# Side-chain preferences of a minibinder against an archaeal thiamine-binding protein domain

The surface covered by the binder, on an archaeal thiamine-binding protein domain-containing protein, consisted of a long β-strand and a neighbouring helix, with aliphatic side chains set among charged ones. No binding was measured, and all structures and outcomes described here were computed.

Target sequence: MVSIAEFSIHPIGTGTSVSRYVKRALQAISKIEGLEYQVTPMATILEAQDVRTILRAVEASHEAVRSMGAKRISSTLRIDERLDKPRTMKDKTESVKD

Starting binder, 76 residues: SNSEMLRRVFEQNEDQPEEAKDTIRDIAGYVLEIAEEGGMELEDFRIDVEYDEEDDGVHRILNVVVERVLDPSASQ

Predicted complex (target, then binder):
């Protein structure tokens, strides 16, 4: 099973140098085993086998930003998991229709 | 405390379906495990769960907002 997520992190009260904070967060994310990531203009895309690994990336990003002196941190995360693709939900739905 | 924060998370989501409550419970467990290492707290998280049926199967969508105030005197 693969979990894909859109992740954005915003240090607040740091002035105009947000990119330094994001770069440090990406360095921390890059150390996480089992995590793939891709930076886009709108968000960082995360991919892992499970939600727990994605949440570790969120924690690592927050710690990186905190360690640089951010006084308030806001982030958003949208995780899309495909559950058991073929059978479990569709099989139950078809059974109910009868 | 963690117990109080868990109670608040479930109260915020008591109108959700039981599947969503189970998922929120699992996510709260992951957060608590991670928080022991990194200083984040469960109350920093707001979690919403949706289920979408697509042509390729059922998708579970987790919308998570994390907000941390590290210096309350520094607000805005």
């Amino acid at each position: 099973m693969v979990s894909i997520a859109e992740f954005s992190i915003h240090p607040i009260g740091t002035g105009t140098s947000v990119s330094r904070y994001v770069k440090r967060a990406l360095q921390a994310i890059s150390k996480i085993e089992g995590l793939e990531y891709q930076v886009t203009p709108m968000a960082t895309i995360l991919e892992a086998q499970d939600v727990r690994t994605i949440l570790r990336a969120v924690e690592a990003s927050h710690e990186a930003v905190r360690s640089m002196g951010a006084k308030r941190i806001s982030s958003t995360l949208r995780i899309d998991e495909r559950l058991d693709k073929p059978r479990t939900m569709k099989d139950k739905t078809e059974s109910v229709k009868d | 405390s963690n117990s109080e924060m868990l109670r608040r998370v479930f109260e915020q989501n008591e109108d959700q379906p039981e599947e969503a409550k189970d998922t929120i419970r699992d996510i709260a467990g992951y957060v608590l495990e991670i928080a022991e290492e990194g200083g984040m707290e469960l109350e920093d998280f707001r979690i919403d769960v949706e289920y979408d049926e697509e042509d390729d199967g059922v998708h579970r969508i987790l919308n998570v907002v994390v907000e941390r105030v590290l210096d309350p005197s520094a607000s805005q």

The binder's second strand ran antiparallel to target residues K71 to L83, pairing with them through backbone hydrogen bonds, while its second helix lay against target V51, R52, L55 and E59. Each mutant was compared with the template, meaning the best design up to that point, beginning with the starting binder.

## The paired strand and its surroundings

There was reason to expect that H59W made binding much weaker. Binder H59, in the second strand, had hydrogen-bonded to target D80 and rested against D80 and R82. The mutant could not be placed reliably on the target, perhaps because the bulky indole could not reproduce the polar fit of histidine.

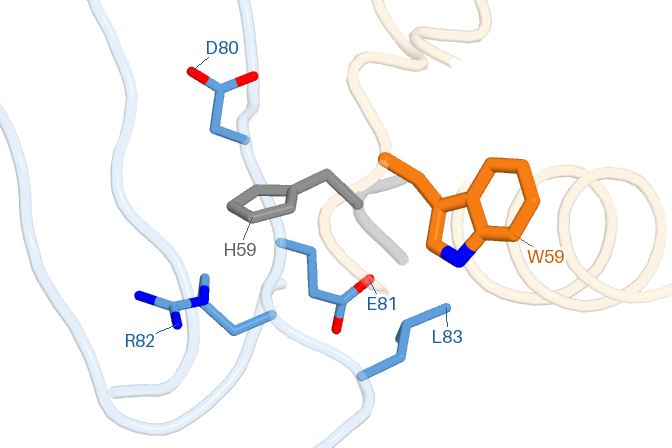
H59W beside target D80, E81, R82 and L83, with the old side chain in gray, the new one in orange and target residues in blue. In every panel, a dashed line is a polar contact in that particular model; the text follows the consensus of the predictions, so the two can differ.

The complex bearing I34Y+Y51I+V65Q was predicted to be far looser than that of the template. In the binder's second helix, I34 had contacted target L55 and E59; in its first strand, Y51 had covered target L83; and in its second strand, V65 had only grazed target S75 and T76. No dependable binding mode remained. Resizing the packing side chains may have been responsible, but the effects could not be separated.

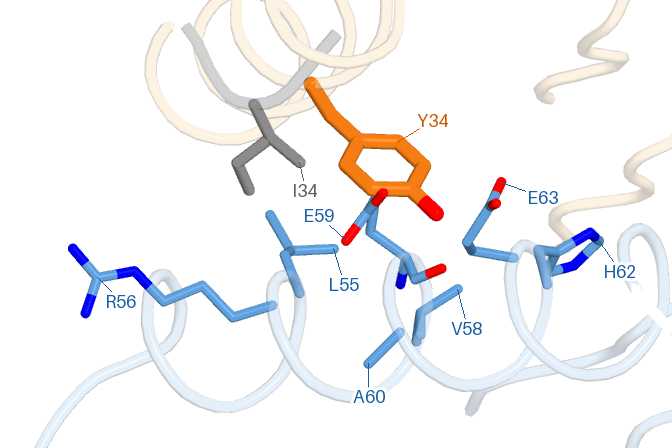
I34Y, overlaid on the template's pose, near target L55, V58, E59 and H62.

After N63R+V65Q, the computed affinity was much lower. Binder N63 had hydrogen-bonded to target R78, and the mutant had no well-defined position on the target. An arginine would bring positive charge close to R78, so repulsion was plausible, although V65Q may have contributed.

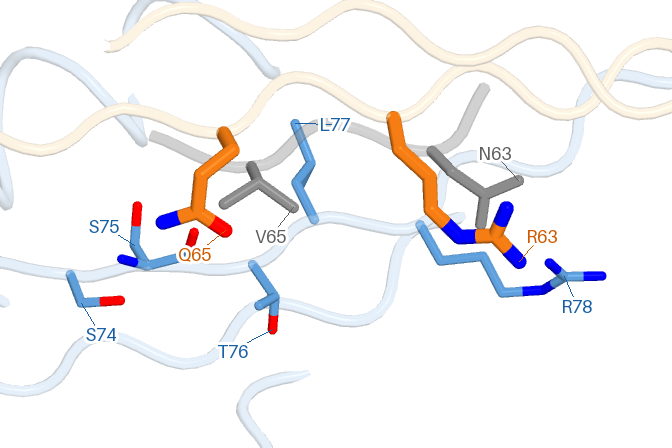
N63R+V65Q, overlaid on the template's pose, opposite target residues S74 to R78.

Carrying D56Q+I61W+E67S, the binder was expected to attach far less firmly. Its loop residue D56 had formed a salt bridge with target R82, its strand residue E67 had done so with target R72, and its I61 had lain across target R78 and D80. No credible complex emerged, possibly because the mutant gave up complementary charges while adding bulk along the strand.

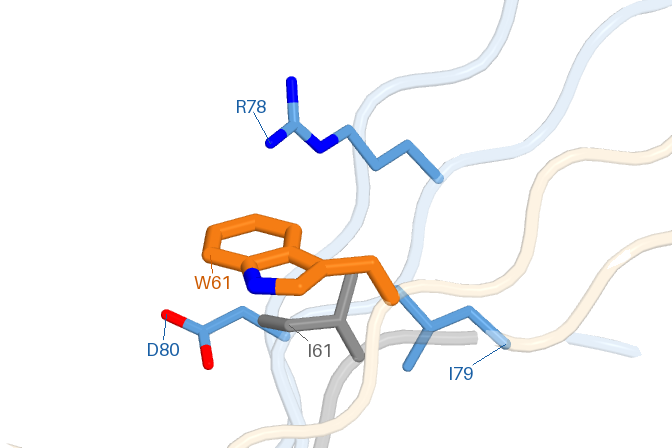
I61W beside target R78, I79 and D80.

E53D+V64A gave reason to expect much weaker binding. Binder E53, in the first strand, had no persistent target contact, whereas binder V64 had both paired with and packed against target L77. The mutant's placement was uncertain. Alanine can still pair through its backbone, so lost nonpolar contact was a reasonable explanation, though V64A was not examined alone.

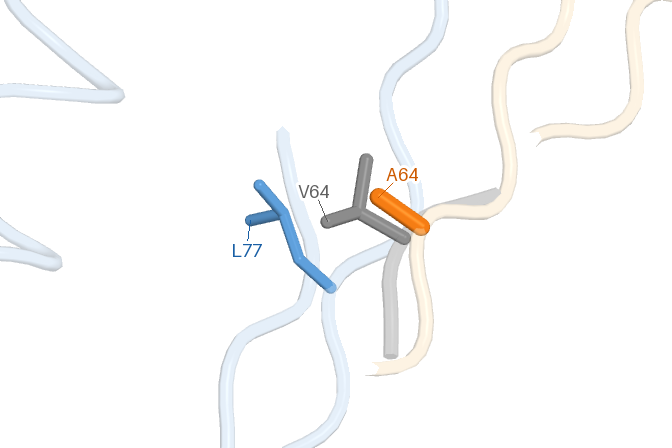
V64A next to target L77.

## Between the target's helix and strand

With I34Q+V66S, the modelled complex was likely tighter, and this mutant became the template. Binder V66 had leaned on target H62; serine gave this up but kept the backbone pairing with target S75 and added a hydrogen bond to it, as suits neighbouring hydroxyl groups. Binder Q34 still touched target E59 but no longer L55. Elsewhere, binder Y30 gained target E59, binder M40 moved from target E59 and H62 to R66 and I73, and binder L62 lost target V51. The new hydrogen bond may have helped, but neither substitution was isolated here.

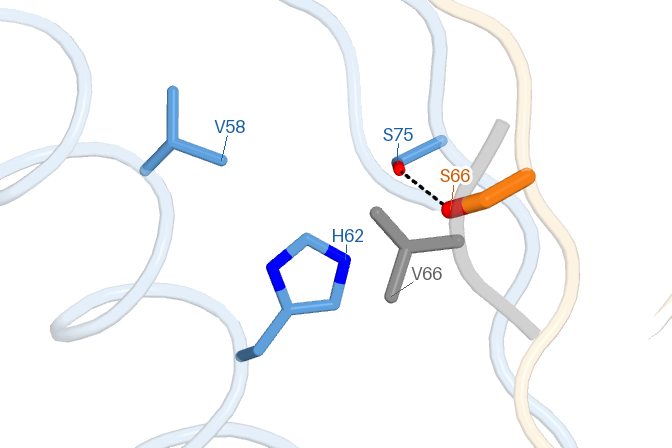
V66S among target V58, H62 and S75.

## The middle of the paired strand

After I61T, the predicted affinity fell sharply. Binder I61 had packed against target R78 and D80, and with threonine no reliable arrangement was found. Threonine retains the β-branching that suits a strand, which suggested that the size and nonpolar surface of isoleucine also mattered.

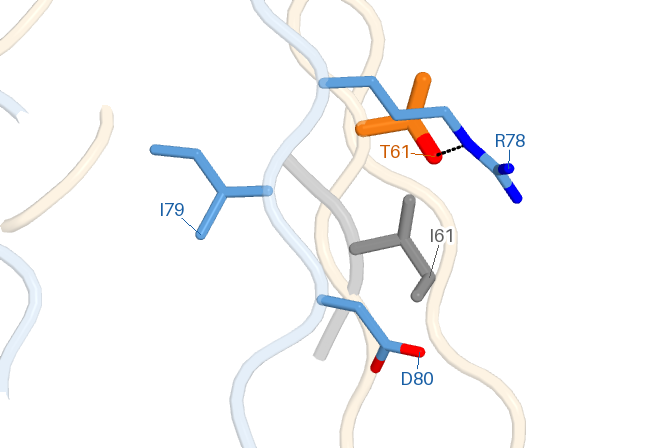
I61T opposite target R78, I79 and D80.

Carrying I61A, the binder was predicted to hold the target much less firmly. Alanine removed most of the side chain that had covered target R78 and D80, and the complex was again poorly defined, consistent with a need for nonpolar bulk across the stems of these charged residues.

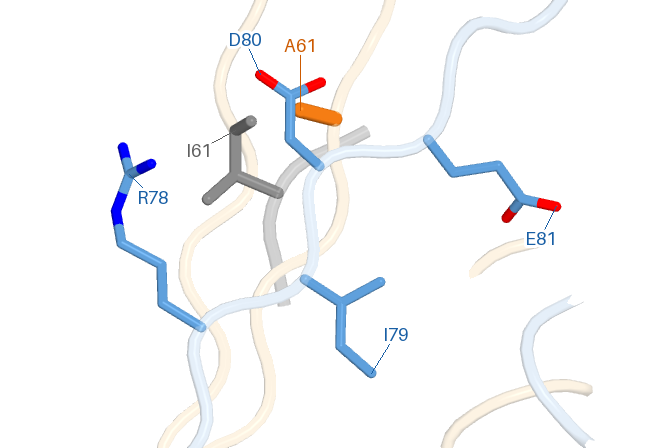
I61A, overlaid on the template's pose, near target residues R78 to E81.

There were grounds to expect weaker binding from V64F. Phenylalanine preserved the pairing and packing with target L77 and also reached target I79. Binder R68 gained a hydrogen bond to target H62, while binder V65 lost contact with target T76. These contacts did not readily explain the decline.

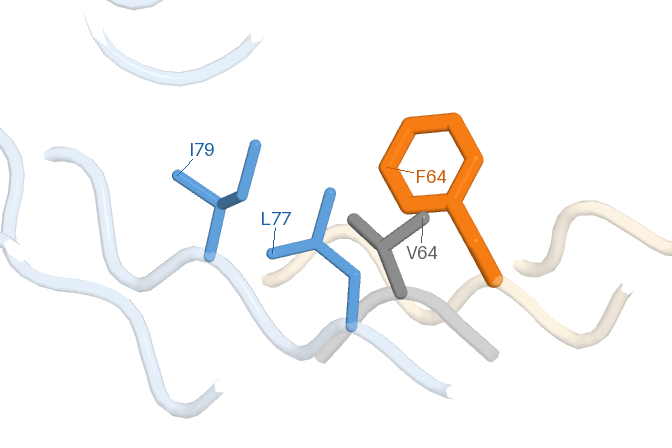
V64F beside target L77 and I79.

## The strand ends and adjoining helix

The complex formed with M40I+E67Y+V69W was computed to be much looser. Binder M40, in the first strand, had packed against target R66 and I73, but isoleucine only brushed R66. In the second strand, Y67 lost the salt bridge to target R72 and scarcely met I73 and S74, while binder W69 made only glancing contact with target K71 and R72 where valine had packed against R72. Larger rings apparently could not replace charge and close fit, though the loss could not be assigned to one position.

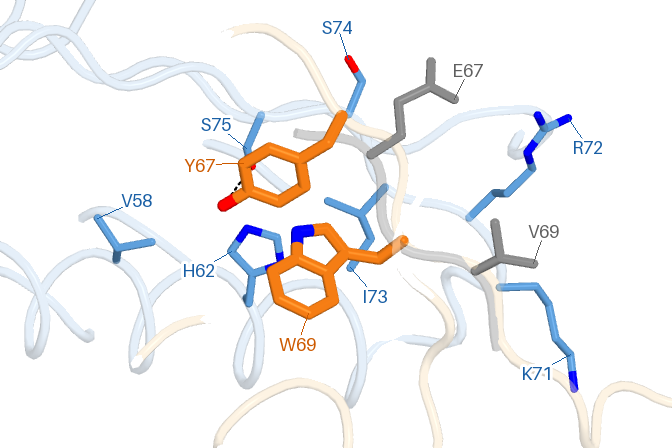
E67Y+V69W near target K71, R72, I73 and S74.

After P17I+G38Q+H59Q, the expected affinity was far lower. Binder P17 lay in a loop without lasting target contact, the backbone of binder G38 in the second helix had hydrogen-bonded to target R66, and binder H59 had engaged target D80 and R82. The mutant could not be positioned with confidence, perhaps because either polar contact was disturbed or the binder's own fold suffered.

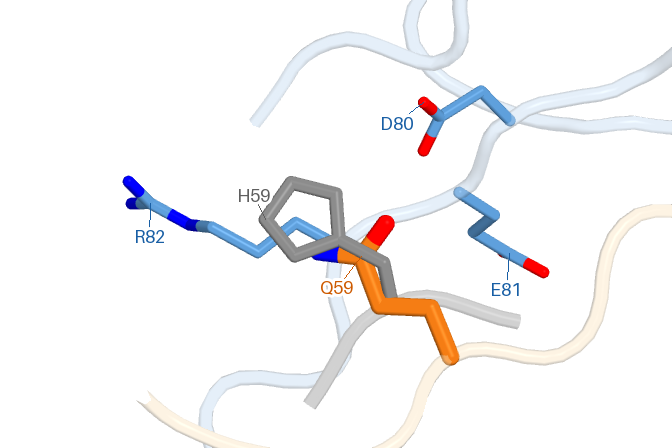
H59Q, overlaid on the template's pose, beside target D80, E81 and R82.

Carrying E37R+L62F+R68V, the binder was expected to attach more firmly, and all three substitutions entered the template. Binder E37 had lacked a stable partner, but R37 formed a salt bridge from the second helix to target E59, a role previously held by binder R68. V68 kept the backbone pairing with target I73 and packed against that residue instead of H62. Binder F62 retained the pairing with target I79 and added packing against I79 and E81. Binder I27 also reached target I79, and binder Q34 moved from target E59 to H62. Together, the substitutions plausibly preserved charge pairing while improving packing along the strand.

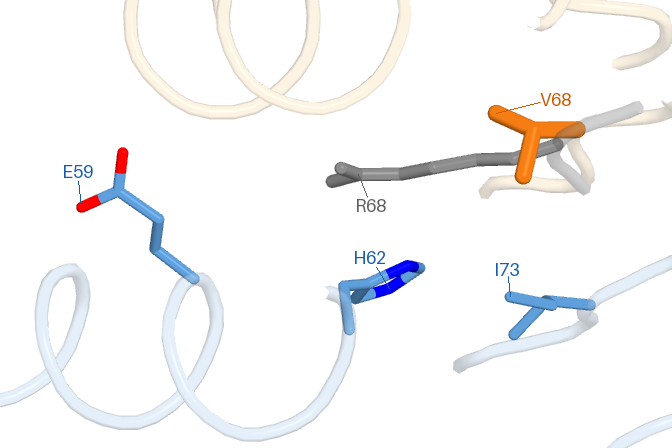
R68V among target E59, H62 and I73.

## The strand's charged face

N63F was expected to make binding much weaker. In place of the asparagine's hydrogen bond to target R78, F63 paired with target I79 and packed against I79 and E81. The pose had shifted, with binder I61 now pairing with target E81, and binder H59 replacing V58 opposite target L83. The strand thus appeared to slip by one residue, perhaps to bury the new ring.

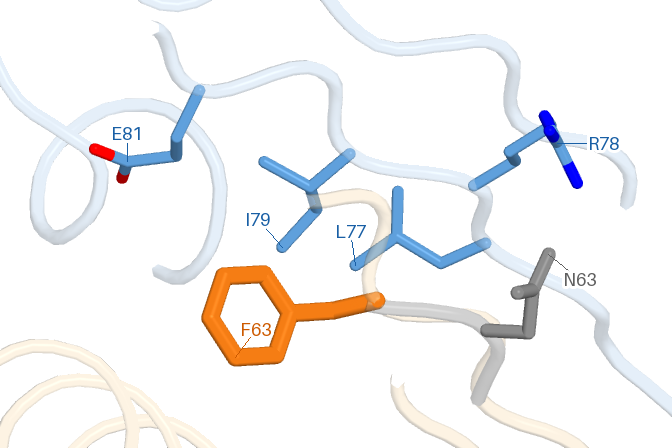
N63F with target L77, R78, I79 and E81.

The complex bearing V58N+I61D was predicted to be far looser. Binder N58 kept the backbone pairing with target L83. Binder D61 formed a salt bridge with target R78 but sat close to the like charge of target D80, where isoleucine had packed against both. Binder T23 gained a hydrogen bond to target E81, but binder M40 lost target K71 and I73, and binder D56 lost its bridge to target R82. Repulsion may have outweighed the new attraction, although V58N could not be excluded.

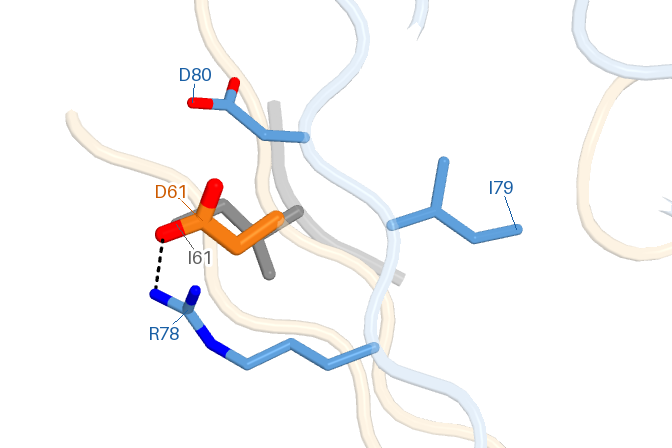
I61D opposite target R78, I79 and D80.

## The binder's second helix

After I27M+E43D, the computed affinity was lower. Binder I27 had touched target L55 and I79, whereas methionine met only L55. In the first strand, D43 retained the glutamate's salt bridge with target R72. Binder Y30 also lost target R56, and binder D56 its bridge to target R82. Poorer packing at position 27 was a possible cause, but was not isolated.

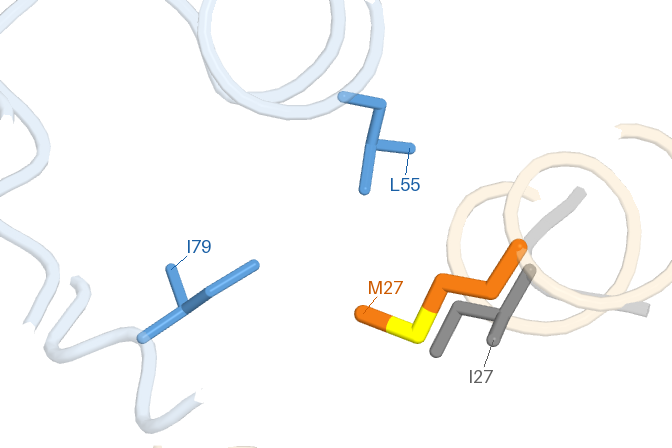
I27M beside target L55 and I79.

Carrying Q34I, the binder was predicted to attach more firmly, and the substitution was retained. Glutamine had contacted only target H62, whereas the restored isoleucine packed against target V58, E59 and H62. This single substitution suggested that a branched nonpolar side chain suited the target helix, and hinted that V66S had driven the earlier gain with I34Q+V66S, although the surrounding residues had since changed.

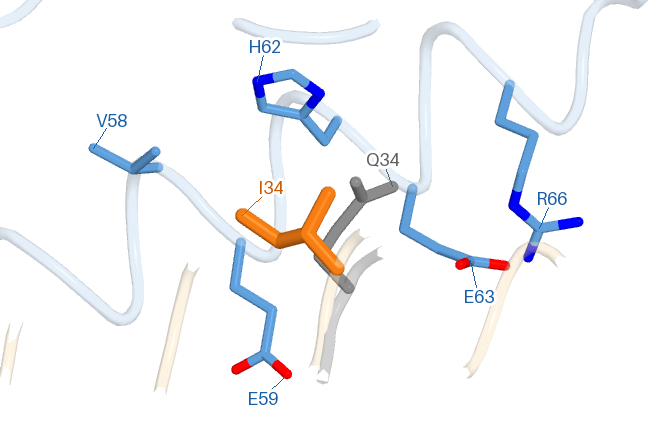
Q34I against target V58, E59, H62, E63 and R66.

## The interface as a whole

The best design overall was the last mutant, which differed from the start by E37R+L62F+V66S+R68V. It was predicted to bind far better than the starting binder, through a confidently modelled interface.

Final binder sequence: SNSEMLRRVFEQNEDQPEEAKDTIRDIAGYVLEIAERGGMELEDFRIDVEYDEEDDGVHRIFNVVSEVVLDPSASQ

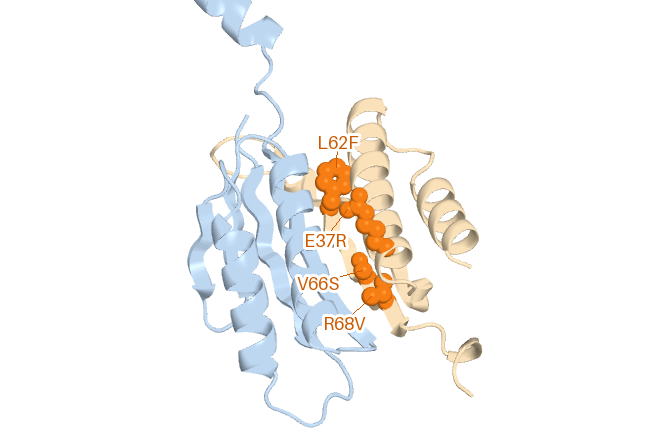
The whole final complex, with the target in pale blue, the binder in pale orange and side chains differing from the start as orange spheres.

The predictions favoured a binder strand paired in register with target K71 to L83 through the even-numbered binder positions from 58 to 70. Along it, they preferred binder H59 for hydrogen bonding to target D80, nonpolar I61 across target R78 and D80, small polar N63 beside target R78, and compact V64 against target L77. Aromatic F62 at target I79, hydroxyl-bearing S66 at target S75 and V68 at target I73 were favoured within combinations. On the binder's helix, the preferred design placed isoleucines at 27 and 34 against the target helix and a positive residue at 37 near target E59. It also kept binder M40 against target R66, and acidic residues at 56 and 67 facing target R82 and R72, respectively.

The predictions argued against aromatic bulk in the form of H59W, N63F or V64F, and against shortening I61 or making it polar. Less directly, they disfavoured mutants that removed the acidic partners of the target's arginines or placed a negative charge beside target D80.